A minibinder against an EexN family lipoprotein from Moraxella

A phenylalanine stands out on a helical stretch of our target, an EexN family lipoprotein from Moraxella, offering an aromatic ring among mostly polar and charged neighbours. Facing it is an 82-residue minibinder. Every structure and binding outcome here is computed, and none is measured.

Target sequence: MRRTVPVALSILALIGCGKSQESYTSDYLYANDDIRAKVLAECAENKQSDTNCKNANDADGRKKVDEFNQSRRK

Starting binder sequence: PSILEDILEKAETLEDLLELLEKYEDEDAEEVAEAAALALEKIGEKQGAPYKQEFVEFKKKNGGKLNVSAIIYFVKNLIANQ

The predicted pose of the binder on its target:
Amino acid sequence: MRRTVPVALSILALIGCGKSQESYTSDYLYANDDIRAKVLAECAENKQSDTNCKNANDADGRKKVDEFNQSRRK
Amino acid sequence: PSILEDILEKAETLEDLLELLEKYEDEDAEEVAEAAALALEKIGEKQGAPYKQEFVEFKKKNGGKLNVSAIIYFVKNLIANQ
């Protein structure tokens, strides 16, 4: 082991990665605009789990349809 | 058969279209949207409903781009409002 910051930094990076992979349901992402937008951006950069990306796209589609229906009420 | 040919041949109802769209969920959204618009026109003409016109408005409101999930939910919403 290098006795230096690189080893300690690697350990911190692993801890951060574990925390950044929180699982989000479609319903949660539907209700949380800021989190949904962040997850979608991470998906575009290939930085998010496949499950979270599928749920974010699902929530995005539902939100778009609901907002469309609201906006075109006579 | 292409996505377009498959959808136009088989989508006689909104429910048929929904099933086909879910089959193609991972496909190119532009291609799926084109096929969906033509299918909605055909189904809408048979039912006397302006489904294509509504889809065009929906697409336009979203910057002219939709992912396949948005198209799926649009059709689900049409079914729910029958």

That phenylalanine is the target's Phe68. At the start, the binder's Glu57, Phe58 and Lys61, on helix 4, and Phe74, on helix 5, gather around it. Helix 5 also sets Tyr73 against the target's Asp58, Gly61, Arg62 and Val65. Each mutant is made from the running best and compared with it.

Mutant 1. One would expect the A37L, N77T variant to bind about as tightly as the running best. Binder position 37, on helix 3, makes no lasting target contact either way. On helix 5, Asn77 rests on the target's Val65 and hydrogen-bonds to its Asn69, whereas the shorter, branched threonine only grazes them. The binder's Ser69 also loses its hydrogen bond to the target's Asn57 backbone. These losses seem tolerable, but we keep the starting design.

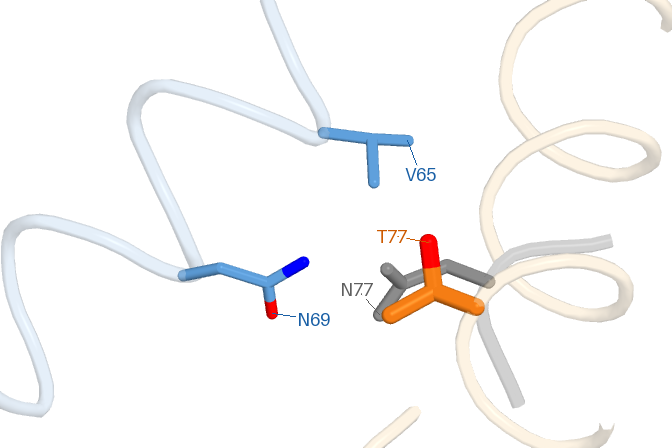
N77T beside the target's Val65 and Asn69, with the old side chain gray, the new one orange and target residues blue. The close-ups each come from a single predicted structure, whose polar contacts are dashed; only those that persist from model to model count as bonds in the text.

Mutant 2. With F58S and F74V, predicted affinity falls sharply. The binder's Phe58 lies against the target's Lys64, Val65 and Phe68, and Phe74 also meets Phe68. The mutant has no reliable placement on the target. Removing both rings probably strips away too much hydrophobic surface, though we cannot divide the blame.

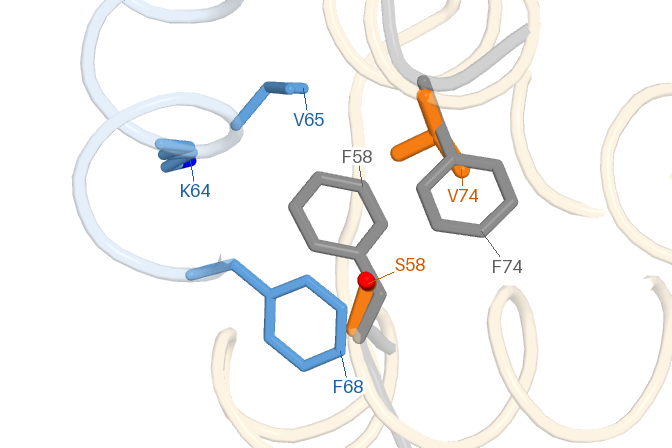
F58S and F74V, laid onto the earlier design's pose, with the target's Lys64, Val65 and Phe68.

Mutant 3. Following E54W and N62Q, both on helix 4, modelled binding is reduced. The binder's Glu54 forms a salt bridge with the target's Arg72, while tryptophan merely brushes Arg72 and Phe68. Gln62 meets the target's Lys64 just as asparagine does, and the binder's Ser69 loses its hydrogen bond. Giving up a charge pair for a poorly seated ring is a plausible cost.

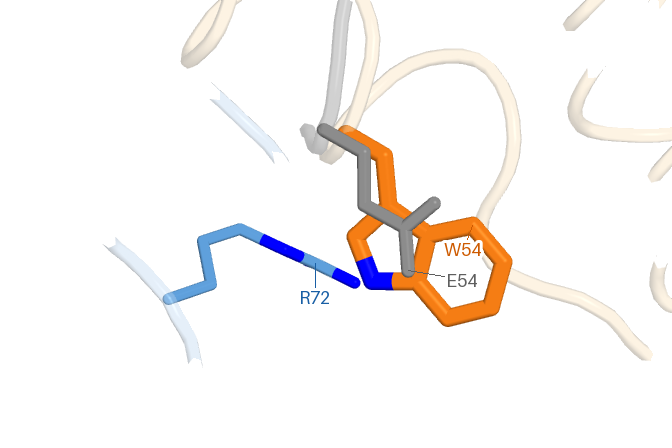
E54W near the target's Arg72.

Mutant 4. The predicted consequence of E54A with F58Y is greatly weakened binding. Alanine cannot pair with the target's Arg72, and tyrosine brings a polar hydroxyl to the ring that faces the target's Val65 and Phe68. Either could matter, but the modelled complex is too uncertain to show new contacts.

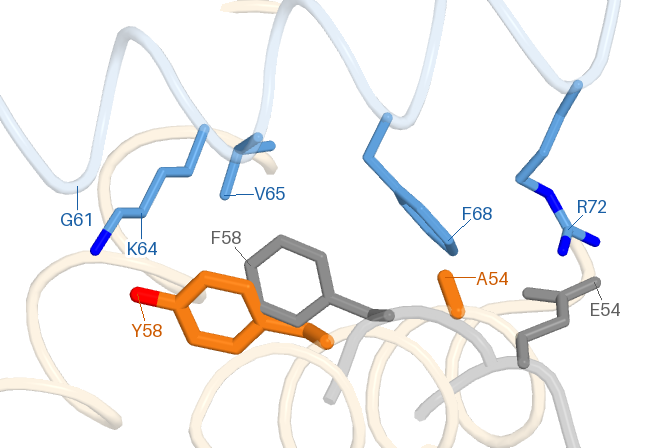
F58Y and E54A with the target's Gly61, Lys64, Val65, Phe68 and Arg72.

Mutant 5. F58Y alone makes the binder a worse partner in the prediction. Tyrosine keeps phenylalanine's contacts with the target's Lys64, Val65 and Phe68. Elsewhere, binder Ser69 settles against target Asn57, but binder Glu25, Asn67 and Phe74 lose their links to target Lys54, Asn57 and Phe68, respectively. In this background, accommodating the hydroxyl may shift the wider interface.

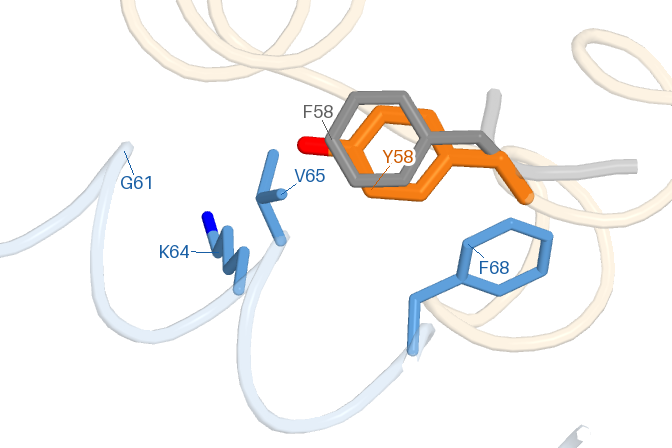
F58Y among the target's Gly61, Lys64, Val65 and Phe68.

Mutant 6. We would expect the E54K, S69Q variant to bind far more weakly. Lysine puts a positive charge where the binder's glutamate pairs with the target's Arg72, and glutamine replaces the small helix 5 serine that bonds to the target's Asn57 backbone. No dependable complex emerges. Charge repulsion is a reasonable suspect, although this pair does not isolate it.

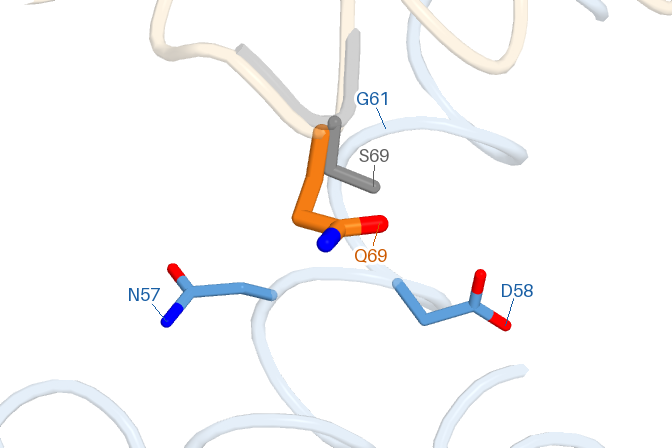
S69Q near the target's Asn57, Asp58 and Gly61.

Mutant 7. With F58W, computed affinity drops steeply. The binder's phenylalanine fits against the target's Lys64, Val65 and Phe68, but with tryptophan the binder finds no convincing position. Being aromatic is evidently not enough, and the larger indole may simply not fit.

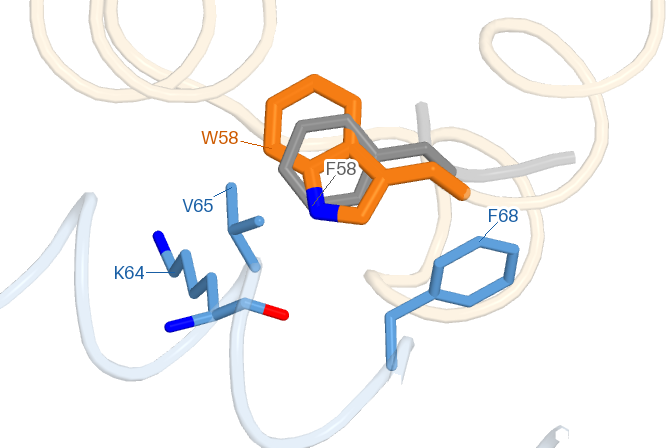
F58W with the target's Lys64, Val65 and Phe68.

Mutant 8. Following K61F and N77S, predicted binding is enhanced. The binder's Lys61 contacts only the target's Phe68, while phenylalanine spreads across Glu67, Phe68 and Ser71. Ser77 gives up the target's Val65 but retains the hydrogen bond to Asn69. Binder Asn67 switches its hydrogen bond from target Asn57 to Asp60, and the Glu25 salt bridge and Phe74 packing fall away. Broader aromatic coverage is an attractive explanation, but the credit belongs to the pair. We carry both forward in the new running best.

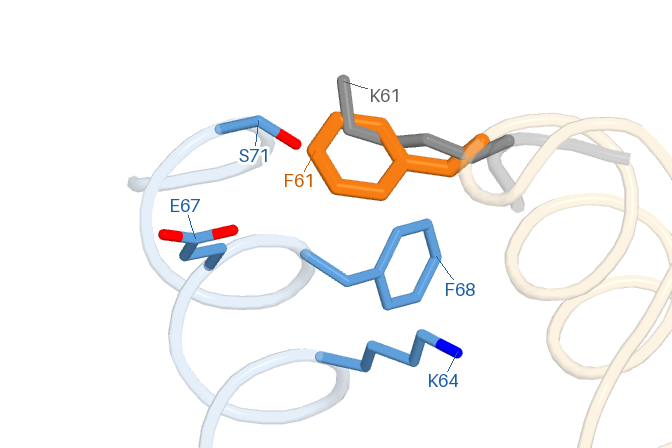
K61F beside the target's Lys64, Glu67, Phe68 and Ser71.

Mutant 9. The expected consequence of F58S with S77T is weakened binding. The binder's Ser58 reaches only Phe68 on the target, abandoning Lys64 and Val65, and Thr77 fails to keep the hydrogen bond to target Asn69. Polar contacts reshuffle, with binder Glu25 regaining its salt bridge and Ser69 losing its bond, while Tyr73 no longer lies against target Asp58. The new polar links apparently cannot make up for the losses.

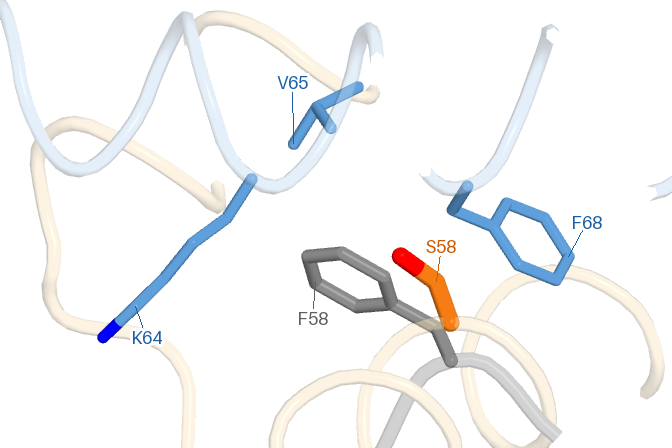
F58S facing the target's Lys64, Val65 and Phe68.

Mutant 10. E19A and L21A together make the binder grip better in the model. Both sit on helix 2, with no persistent target contact before or after. The binder's Glu25 recovers its salt bridge with the target's Lys54, but the contacts offer little real explanation. Alanine favors helices, so an indirect effect on the fold is possible. This becomes the running best.

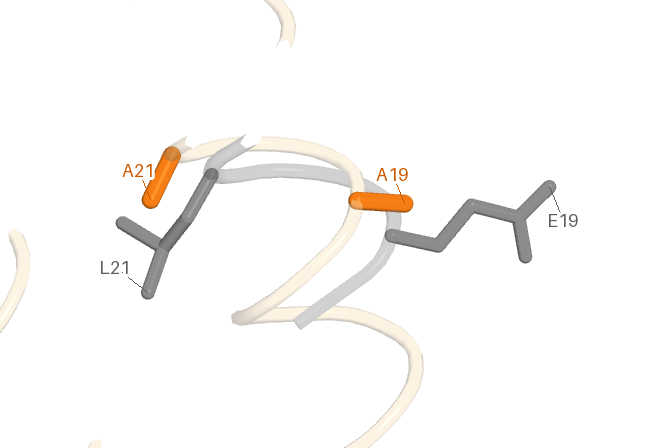
E19A and L21A, with no target residue close enough to draw.

Mutant 11. One would expect the F74Y variant to bind much less tightly. By now the binder's Phe74 only skims the target's Val65 and Phe68, and tyrosine skims Val65 alone. So small a contact change does not explain the result. Perhaps the hydroxyl disturbs how the binder's own helices fit together.

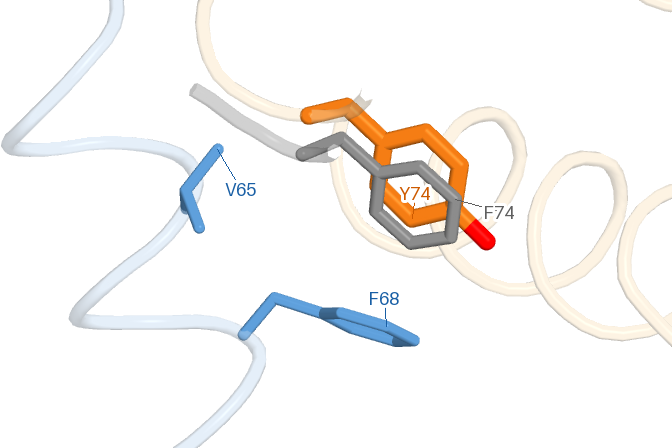
F74Y near the target's Val65 and Phe68.

Mutant 12. With F61N and A70Y, predicted affinity is far lower. The binder's Asn61 holds on to the target's Phe68 but loses Glu67 and Ser71. On helix 5, Ala70 lies just at the edge of contact with target Gly61, Lys64 and Val65. Tyrosine there presses against Asp60, Gly61 and Lys64 and hydrogen-bonds to Asp60, while binder Asn62 parts from Lys64. Added contacts need not help: the bulk may wedge the helices apart, or the missing ring at 61 may dominate.

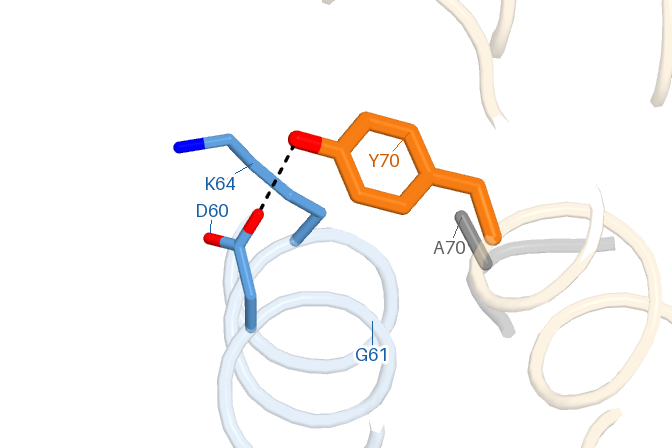
A70Y against the target's Asp60, Gly61 and Lys64.

Mutant 13. Following E57D and S69Q, computed binding is essentially unaltered. The binder's shorter Asp57 still meets the target's Phe68. Gln69 trades serine's backbone hydrogen bond for contact with target Asn57 and Asp58. Glutamine is thus tolerable here, which strengthens our suspicion of E54K in mutant 6, although the background differs. The running best stays.

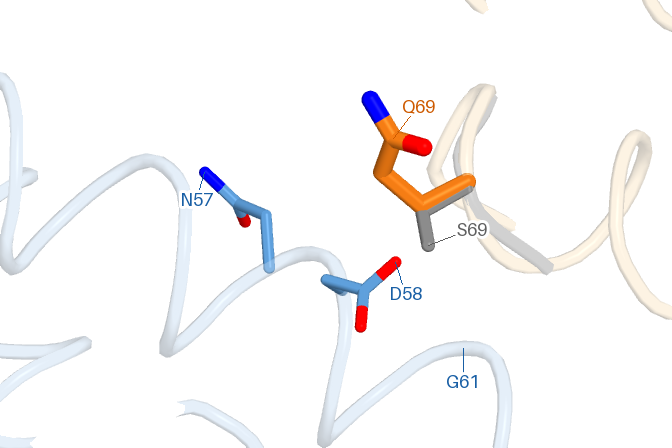
S69Q alongside the target's Asn57, Asp58 and Gly61.

Mutant 14. The modelled consequence of N67W with S69H is severely weakened binding. The binder's loop residue Asn67 hydrogen-bonds to the target's Asp60, which tryptophan hardly reaches. His69 leans on target Asn57 without serine's hydrogen bond. Since glutamine can forgo that bond, the likelier trouble is ring bulk in this polar corner or a disturbed loop.

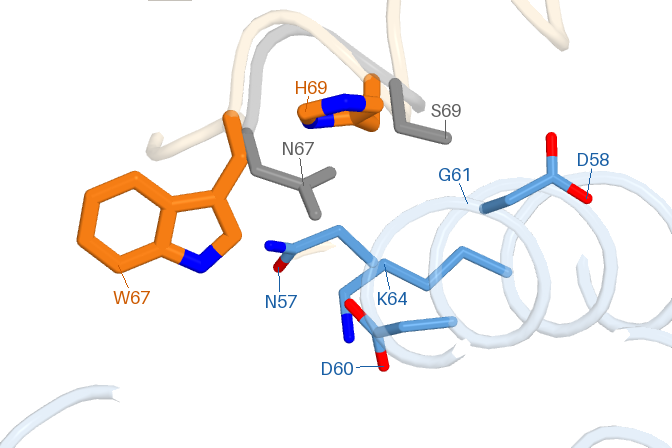
S69H and N67W with the target's Asn57, Asp58, Asp60, Gly61 and Lys64.

Mutant 15. F61L and A70L make the binder far worse by prediction, leaving no trustworthy bound arrangement. Leucine at binder position 61 is hydrophobic but lacks the flat face that covers the target's Glu67, Phe68 and Ser71. At 70 it adds bulk where alanine sits near target Gly61. Again, either substitution could be responsible.

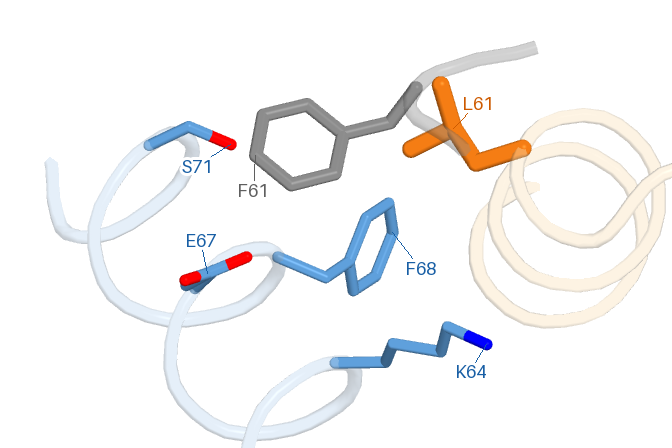
F61L with the target's Lys64, Glu67, Phe68 and Ser71.

Mutant 16. We would expect the S69R, Y73M variant to bind far more loosely. The binder's Arg69 exchanges the backbone hydrogen bond for contact with target Asn57 and Asp58, and brings its positive charge near target Lys54. Met73 still covers the target's Asp58, Gly61 and Arg62, but loses tyrosine's hydrogen bond to Asp58 and its contact with Val65. Repulsion and lost anchoring may both contribute.

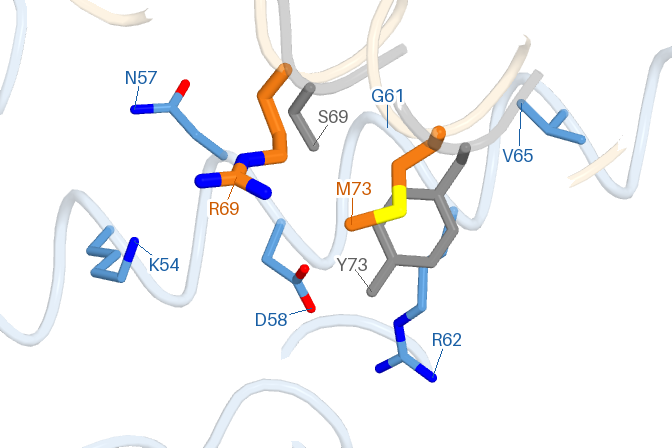
Y73M and S69R with the target's Lys54, Asn57, Asp58, Gly61, Arg62 and Val65.

Mutant 17. With E25I, predicted affinity rises. The binder's loop residue Glu25 forms a salt bridge with the target's Lys54, whereas isoleucine makes no sustained target contact. The contacts do not explain the gain, though a bridge that comes and goes between mutants may be worth little. We carry Ile25 forward in the running best.

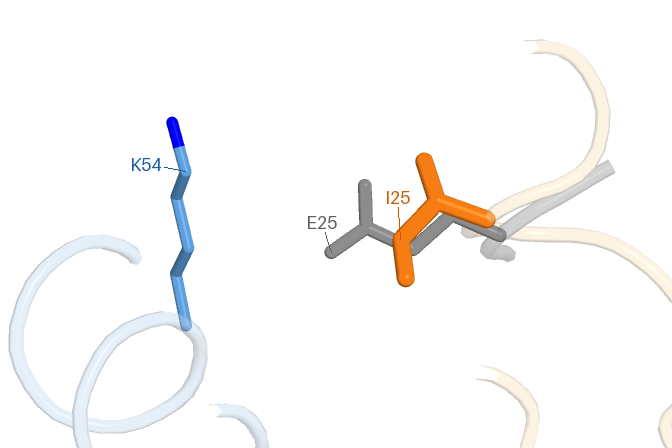
E25I and the target's Lys54.

Mutant 18. Following F58Y and S77T, expected binding is roughly unchanged. The binder's Tyr58 keeps the target's Val65 and Phe68 but loses Lys64, and Thr77 drops the hydrogen bond to target Asn69. Meanwhile binder Ala70 closes on Lys64, and Asn67 bonds to target Asp60, perhaps compensating. Compared with mutant 5, this suggests that tyrosine's cost depends on its surroundings. Neither substitution is kept.

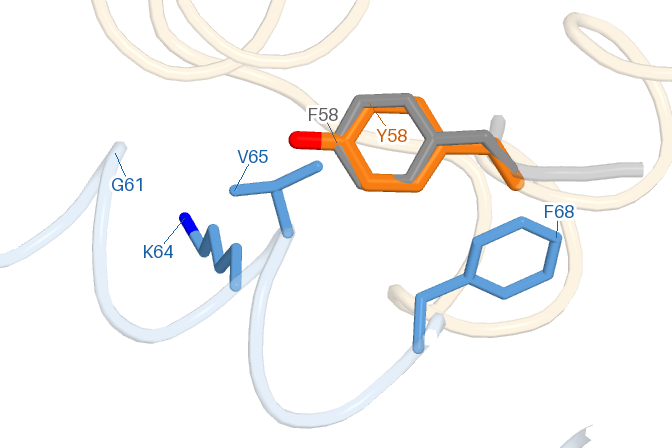
F58Y beside the target's Gly61, Lys64, Val65 and Phe68.

Mutant 19. The computed consequence of F61S with A70V is much weaker binding. The binder's Ser61 scarcely reaches the target's Phe68 and loses Glu67 and Ser71. Val70 meets target Gly61 and Lys64, and binder Phe74 returns to Phe68, apparently without making up the loss. Every replacement of Phe61 comes with a larger residue at 70, so their effects remain entangled.

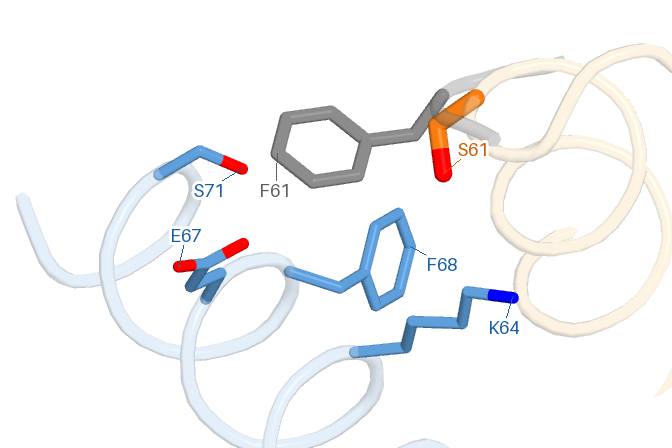
F61S facing the target's Lys64, Glu67, Phe68 and Ser71.

The overall best is mutant 17, which carries E19A, L21A, E25I, K61F and N77S. It is predicted to bind far better than the starting design, with a confidently modelled interface.

Final binder sequence: PSILEDILEKAETLEDLLALAEKYIDEDAEEVAEAAALALEKIGEKQGAPYKQEFVEFKKFNGGKLNVSAIIYFVKSLIANQ

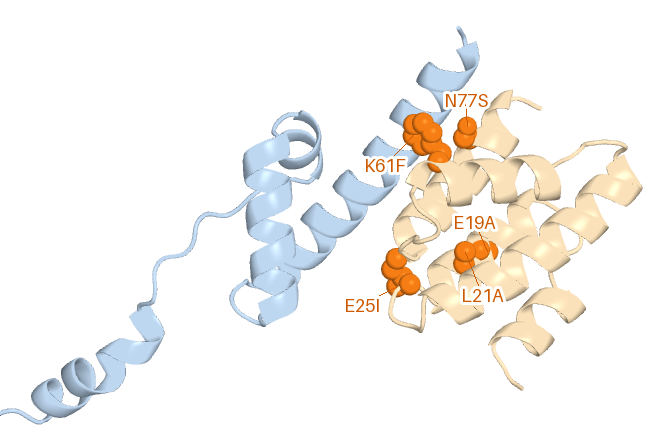
The whole final complex, with the target pale blue, the binder pale orange and side chains that differ from the start as orange spheres.

So what does this target want? The predictions favor a hydrophobic cover around its Phe68. Binder Phe58 spans the target's Lys64, Val65 and Phe68, and binder Phe61 extends the cover to Glu67 and Ser71, with Glu57 and Asn62 alongside. On helix 5, they favor Tyr73, which combines ring packing with a hydrogen bond to target Asp58, flanked by the small polar Ser69 and Ser77, which bond to the target's Asn57 backbone and Asn69. The serines appear to have some latitude. Away from the contacts, the models prefer alanines at binder positions 19 and 21 and isoleucine at 25, for unclear reasons.

Among single binder substitutions, the predictions argue most strongly against tryptophan at 58 and tyrosine at 74, and tyrosine at 58 is neutral at best. From paired substitutions, they more tentatively discourage serine at 58, losing the ring at 61 while enlarging Ala70, and bulky rings at 67 and 69. They also favor keeping Glu54, although its salt bridge is not a feature of the final interface, and keeping positive charges away from the target's Arg72 and Lys54.